Nanobody edits against a gammaproteobacterial winged helix-turn-helix protein

Target, a winged helix-turn-helix domain-containing protein: MNRKHLSNASANAQRKRLLEALKSLGAVNTLYARDRLNIMAPAPRVKELREQGHLIHTDRISITDQNGFLHRNVARYVLIQLAGEKTEK

Starting nanobody (VHH): QVQLQESGGGLVAAGGSLRLSCAASGNTSGLVAMGWYRQAPGKERELVASITSDGTTKYADSVKGRFTISRDNAKNTVYLAMASLKPEDTAVYYCAAYVLRDTSADGVRVKVDTYWGQGTQVTVSS

The site lay along the target's strands, including L55 to D59 and R76 to Q81, with nearby helix residues L25, Y32 and R50 and the tail from L82 to E88. The nanobody met it with all three CDRs and part of its framework. Numbering runs sequentially along each chain and follows no antibody scheme.

All structures and binding outcomes here were computed, and none was tested by experiment. Each mutant was made from, and compared with, the best design up to that point, called the parent sequence. Edits always refer to the binder.

Mutant 1. S53N — predicted call: no difference. Serine and asparagine at this CDR2 position both only grazed target H57, so the larger polar side chain apparently had little to work with. Binder Y98 lost its hydrogen bond to target Q81 without changing the call. The edit was not kept.

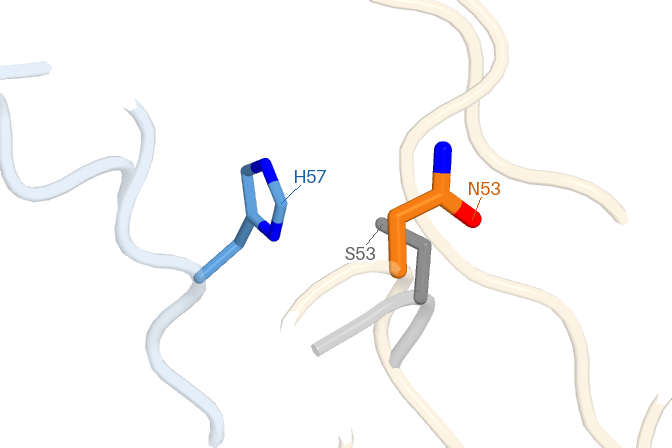
S53N beside target H57, with the old side chain in gray, the new one in orange and target residues in blue. The close-ups each come from a single predicted structure, whose polar contacts are dashed; the text follows the consensus of the predictions, so the two can differ.

Mutant 2. The model suggested that K58F, T103G and D106S together greatly hindered recognition of the target. In CDR2, K58 had hydrogen-bonded to the backbone of target G53 and rested against G53 and L55. Phenylalanine, which has no side-chain donor, kept only the G53 packing. The CDR3 edits altered only marginal contacts, and the salt bridge from binder D54 to target R50 disappeared. Losing the lysine was a plausible cause, though not an isolated one.

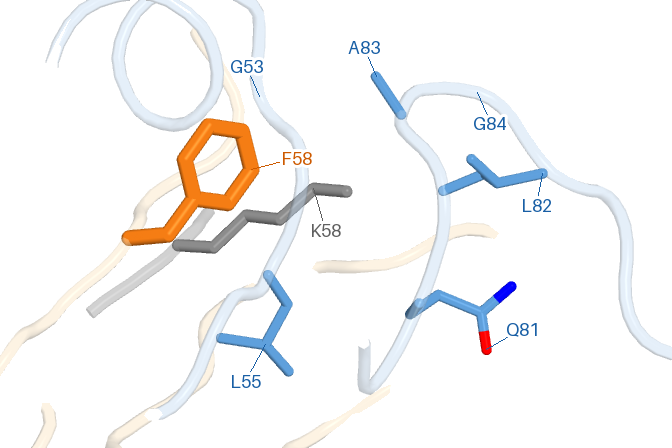
K58F with target G53, L55 and Q81 to G84.

Mutant 3. The A33N variant was predicted to bind less strongly than the parent sequence. A33, in CDR1, had sat against target I80, which asparagine hardly reached. Binder T52 also came away from target L55 and H57, and the D54 salt bridge was lost. A larger, polar group probably fitted this hydrophobic spot poorly and disturbed the neighboring CDR2.

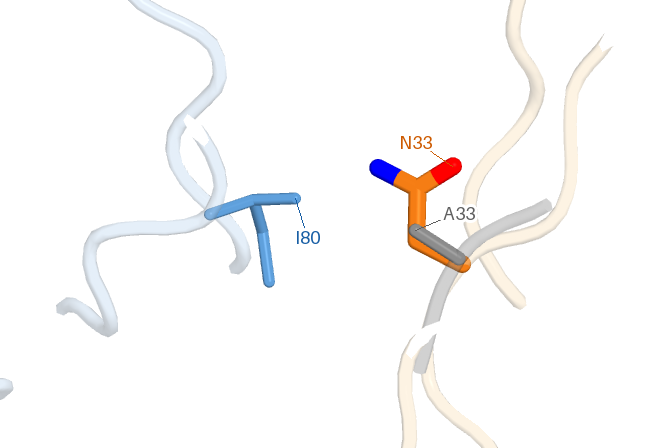
A33N next to target I80.

Mutant 4. With T103V and V110G in place, the target was engaged better in the model than by the parent sequence. Both edits lay in CDR3. Position 103 only brushed target R76 before and after. G110 kept the backbone hydrogen bond to target L25 but gave up valine's packing against G26 and A27, while the backbone of binder D106 gained a hydrogen bond to target N29. Glycine may have let the loop settle differently, but neither edit was tested alone. This mutant became the parent sequence.

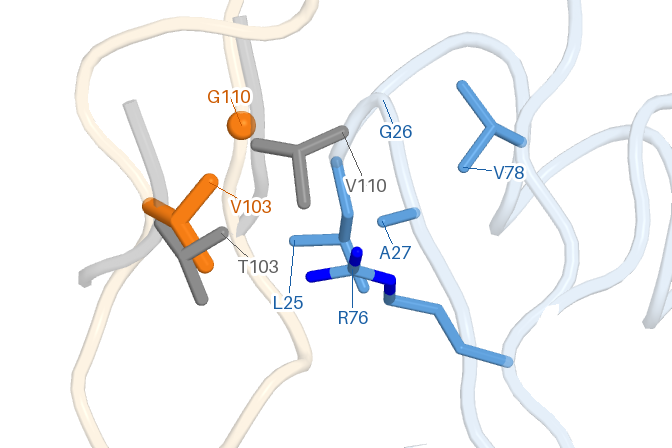
V110G and T103V with target L25, G26, A27, R76 and V78.

Mutant 5. Following V32E, the binder was expected to hold the target much less tightly. V32, in CDR1, had nestled against target H57 and I80. Glutamate hydrogen-bonded to H57, but left I80 and brought its negative charge close to target D59. Binder D54 also lost its hydrogen bond to H57. Charge repulsion and lost hydrophobic contact probably outweighed the new bond.

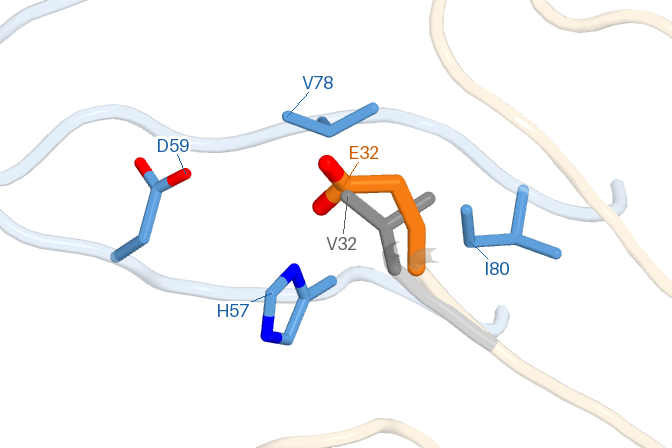
V32E among target H57, D59, V78 and I80.

Mutant 6. K58R — predicted call: no difference. In this parent, lysine lay against target L55 and hydrogen-bonded to the backbone of G53 and L82. Arginine kept the L82 bond and traded the other contacts for bonds to target Q81 and the backbone of E85. Either long, positive donor seemed able to serve this carbonyl-rich region. K58 stayed.

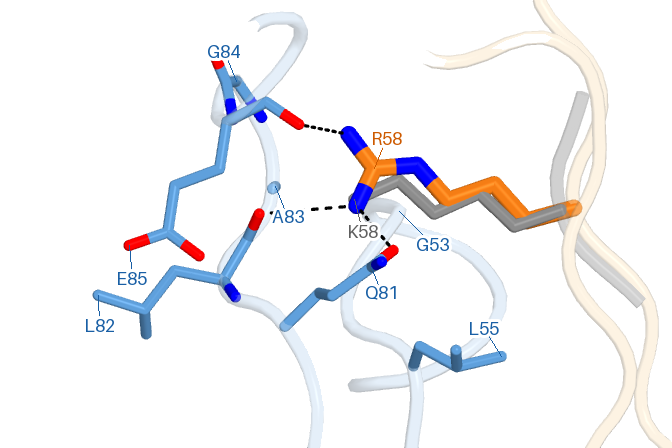
K58R with target G53, L55 and Q81 to E85.

Mutant 7. The model suggested that S50R with R109G strongly hindered recognition. Binder S50, in CDR2, had hydrogen-bonded to target Q81. Arginine did so too and reached target L55, while G109 in CDR3 gained a backbone bond to target A27. However, binder A33 lost target I80, and framework residues Y37 and L47 lost their contacts with Q81. Crowding by the arginine was a reasonable inference, although a more flexible CDR3 could also have contributed.

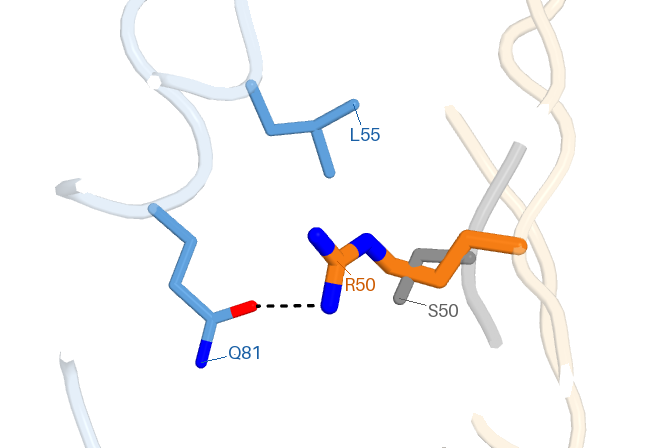
S50R with target L55 and Q81.

Mutant 8. The S53M, R109L variant seemed, by prediction, to bind about as strongly as the parent sequence. Methionine skimmed target H57 as serine had. Leucine made only glancing contact with target L25, where arginine had lightly met L25 and A27. Both positions appeared too peripheral for added hydrophobicity to matter, and neither edit was kept.

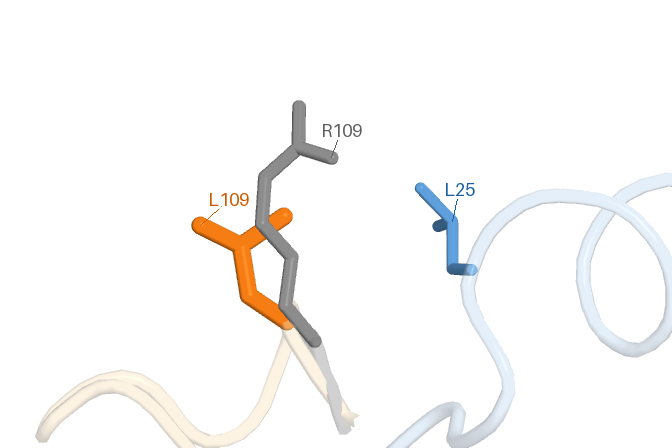
R109L near target L25.

Mutant 9. With T56R in place, the modeled binder engaged the target better than the parent sequence did. In CDR2, threonine had hydrogen-bonded to target R50 and lain against R50 and L55. Arginine kept only the R50 packing and put two positive charges close together, so its own contacts did not explain the gain. The benefit may have been indirect: binder K58 exchanged its bond to target G53 for bonds to the backbone of A83 and E85 in the tail. T56R was carried forward.

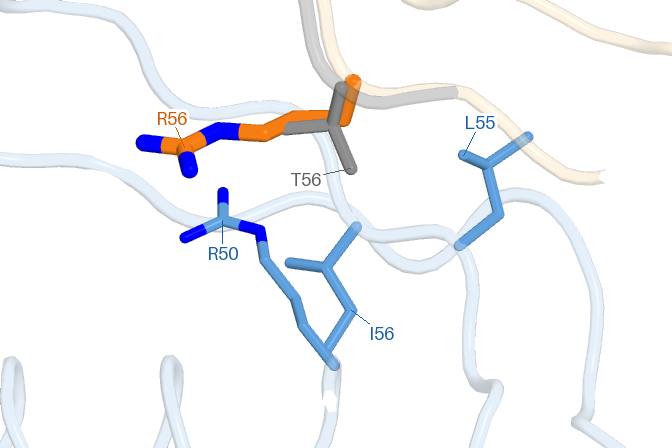
T56R with target R50, L55 and I56.

Mutant 10. Following D54N, R56T and K58G, predicted binding was much weaker. Binder D54 had formed a salt bridge with target R50, and had hydrogen-bonded to and leaned against target H57 and T58. Neutral asparagine kept only the bond to the T58 backbone. Binder T56 and G58 made no lasting contact. The mutant reversed the previous gain and stripped much of the CDR2 interface at once, so the loss could not be divided among the edits.

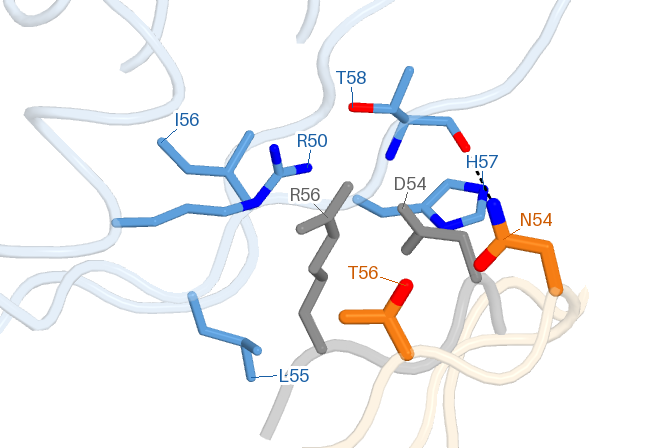
D54N and R56T with target R50 and L55 to T58.

Mutant 11. V103I with R109Y — predicted call: no difference. Isoleucine remained at the fringe of target R76, and tyrosine, like arginine, only grazed target L25 and A27. Binder L100 gained contact with A27, while K58 lost its bond to target E85. Extra bulk at these CDR3 positions appeared tolerated but unrewarded, and the parent sequence stood.

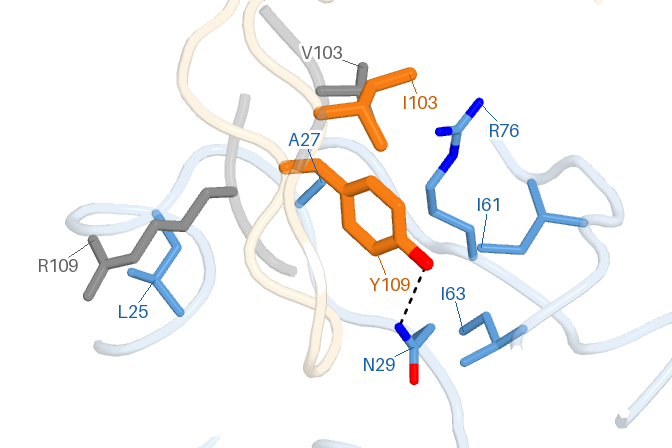
R109Y and V103I with target L25, A27, N29, I61, I63 and R76.

Mutant 12. The model suggested that D54N, K58Y and G110Y together severely hindered recognition. N54 again lacked the salt bridge to target R50 and the contacts with H57. Y58 lay against target L55 but made none of lysine's bonds to the tail. Y110 kept the backbone bond to target L25, and added packing against A27 and a hydrogen bond to R76. The whole pose shifted, and binder A33 left target I80. The new CDR3 contacts evidently did not rescue the mutant, though no single edit could be blamed.

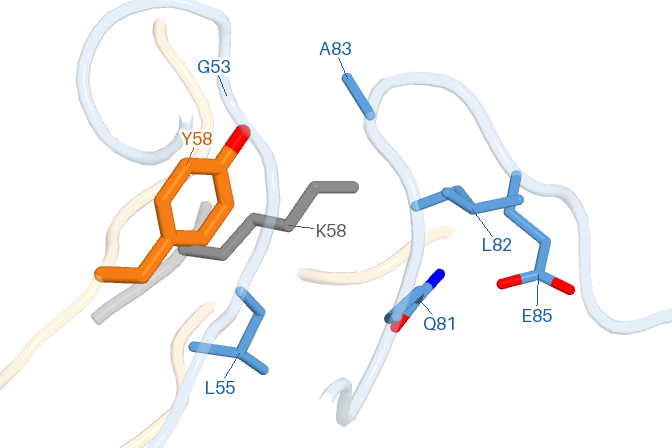
K58Y with target G53, L55, Q81, L82, A83 and E85.

Mutant 13. The S50T, T52N variant was predicted to bind far less strongly than the parent sequence. Binder T50 lost serine's hydrogen bond to target Q81 and only brushed L55. N52 replaced threonine's packing against target L55 and H57 with a bond to the backbone of target I56. Binder A33 and L47 also lost their contacts with I80 and Q81, respectively. That such modest changes cost so much suggested a close fit between this part of CDR2 and the target's strands.

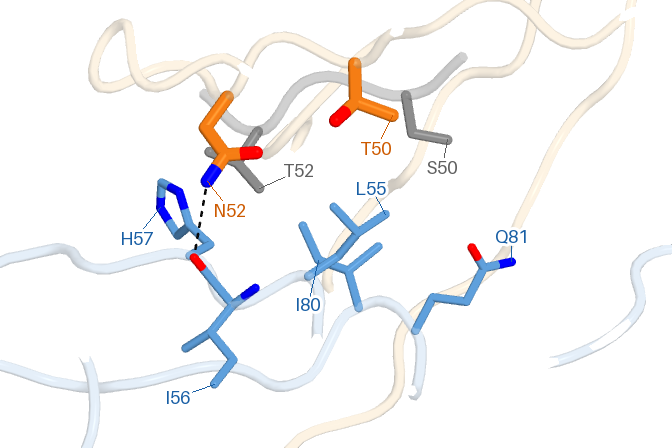
T52N and S50T with target L55, I56, H57, I80 and Q81.

Mutant 14. With S53N, D102I and D113N in place, modeled engagement was better than with the parent sequence. N53 still only grazed target H57. In CDR3, neither aspartate had made steady contact; I102 now lightly met target R76, and N113 stayed out of contact. Binder L100 gained target A27, while D106 lost its bond to target N29. These small shifts did not clearly explain the gain. Since S53N alone had been neutral in an earlier parent, removing one or both CDR3 negative charges was the likelier cause. All three edits were carried forward.

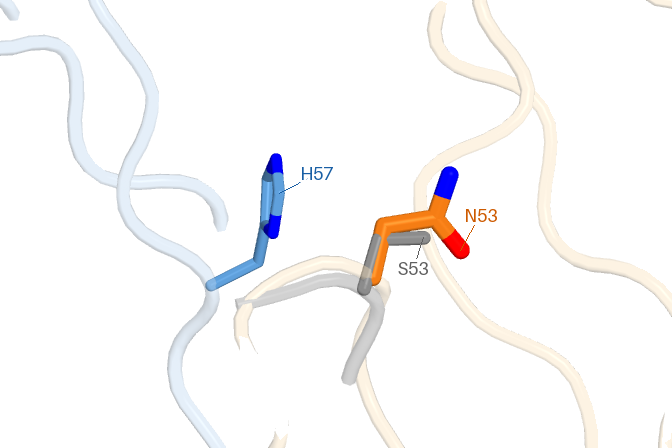
S53N beside target H57.

Mutant 15. Following N53Y and V108R, the binder was expected to hold the target as tightly as the parent sequence. Tyrosine stayed at the margin of target H57. In CDR3, arginine gave up valine's packing against target L25 and Y32 and approached the like charge of target R36. The contacts did not explain why this cost nothing, although a flexible side chain on an exposed loop may adapt readily. Neither edit was kept.

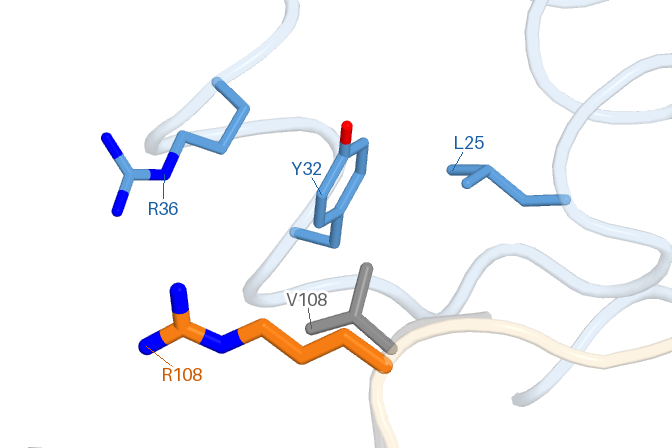
V108R with target L25, Y32 and R36.

Mutant 16. I102V — predicted call: no difference. Both branched hydrophobic residues made only slight contact with target R76, so isoleucine's extra carbon apparently added little. I102 stayed.

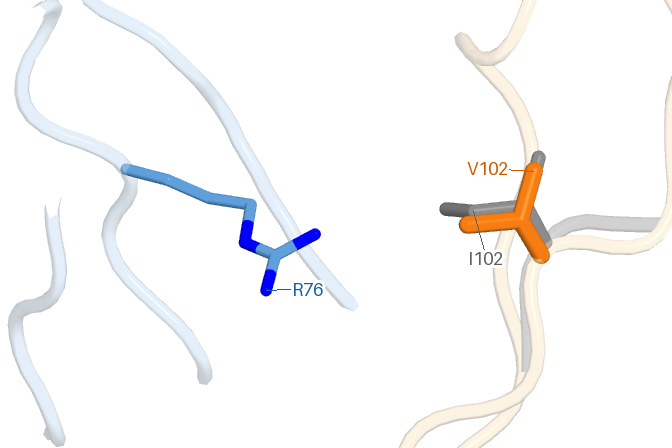
I102V near target R76.

Mutant 17. The model suggested that N53Y with K58R left recognition unchanged. Y53 again only skimmed target H57. Arginine kept lysine's bond to the backbone of target L82, and exchanged the L55 and A83 contacts for bonds to Q81 and the E85 backbone. As in mutant 6, the two basic residues looked interchangeable, and the parent sequence was retained.

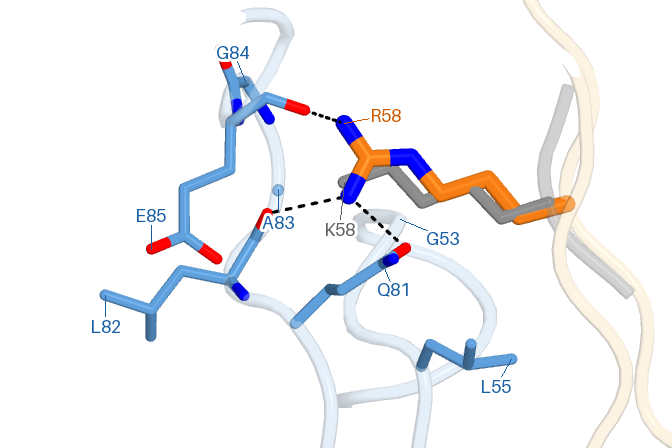
K58R with target G53, L55 and Q81 to E85.

Mutant 18. The T57S, L100A variant seemed, by prediction, to bind less strongly than the parent sequence. Binder position 57 had only fleeting contact with target L55 either way. L100, in CDR3, had rested against target A27 and R76, whereas alanine offered just a backbone hydrogen bond to R76. Binder K58 also lost its bond to target L82. Removing the leucine's hydrophobic bulk was the more likely cause, though it was not tested separately.

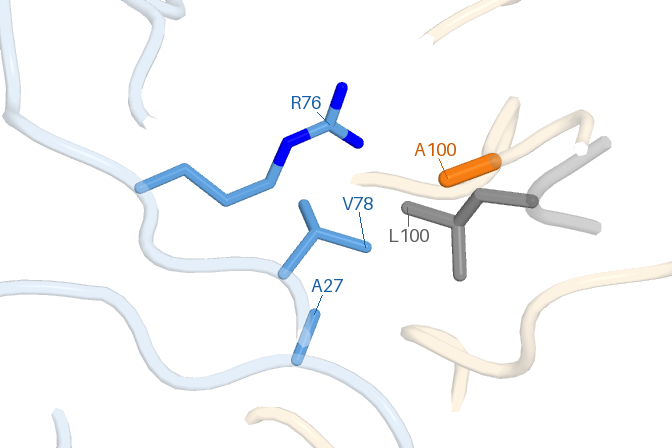
L100A with target A27, R76 and V78.

The best design overall was mutant 14, carrying S53N, T56R, D102I, T103V, V110G and D113N. It was predicted to bind far better than the starting nanobody, with a confidently modeled interface.

Final sequence: QVQLQESGGGLVAAGGSLRLSCAASGNTSGLVAMGWYRQAPGKERELVASITNDGRTKYADSVKGRFTISRDNAKNTVYLAMASLKPEDTAVYYCAAYVLRIVSADGVRGKVNTYWGQGTQVTVSS

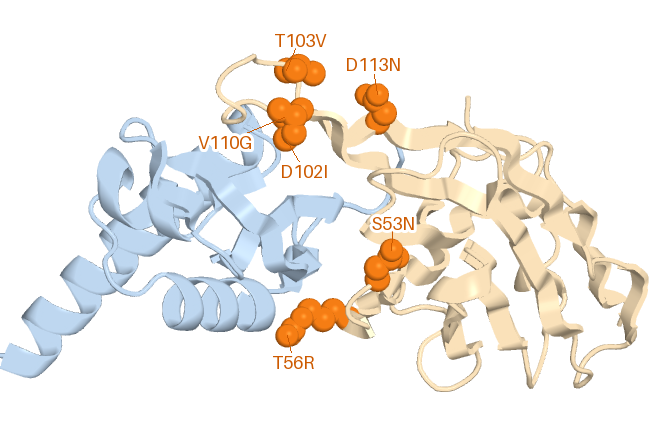
The whole final complex, with the target in pale blue, the binder in pale orange and side chains that differ from the start as orange spheres.

For this target, the predictions favored a close fit of CDR1 and CDR2 against the strands. Compact nonpolar residues, binder V32 and A33, suited target H57 and I80. Small hydroxyl residues, binder S50 and T52, served target Q81, L55 and H57, with binder Y37, L47 and Y98 also gathered around Q81. The favored CDR2 had an aspartate at 54 for target R50 and H57, arginine over threonine at 56, and lysine or arginine at 58 to hydrogen-bond to the tail's backbone.

In CDR3, the predictions favored leucine at 100 against target A27 and R76, and glycine at 110 with its backbone bonded to target L25, alongside branched hydrophobic residues at 102 and 103 and a neutral residue at 113. These preferences came from combined edits and were less certain individually. Binder positions 53 and 109 accepted varied side chains, and 108 tolerated arginine.

The clearest things to avoid were a negative charge at binder position 32, near target D59, and a larger polar residue at 33. Combinations that enlarged position 50, replaced T52, neutralized D54 or removed the positive charge at 58 were all predicted to bind much less well, even when they made new contacts elsewhere.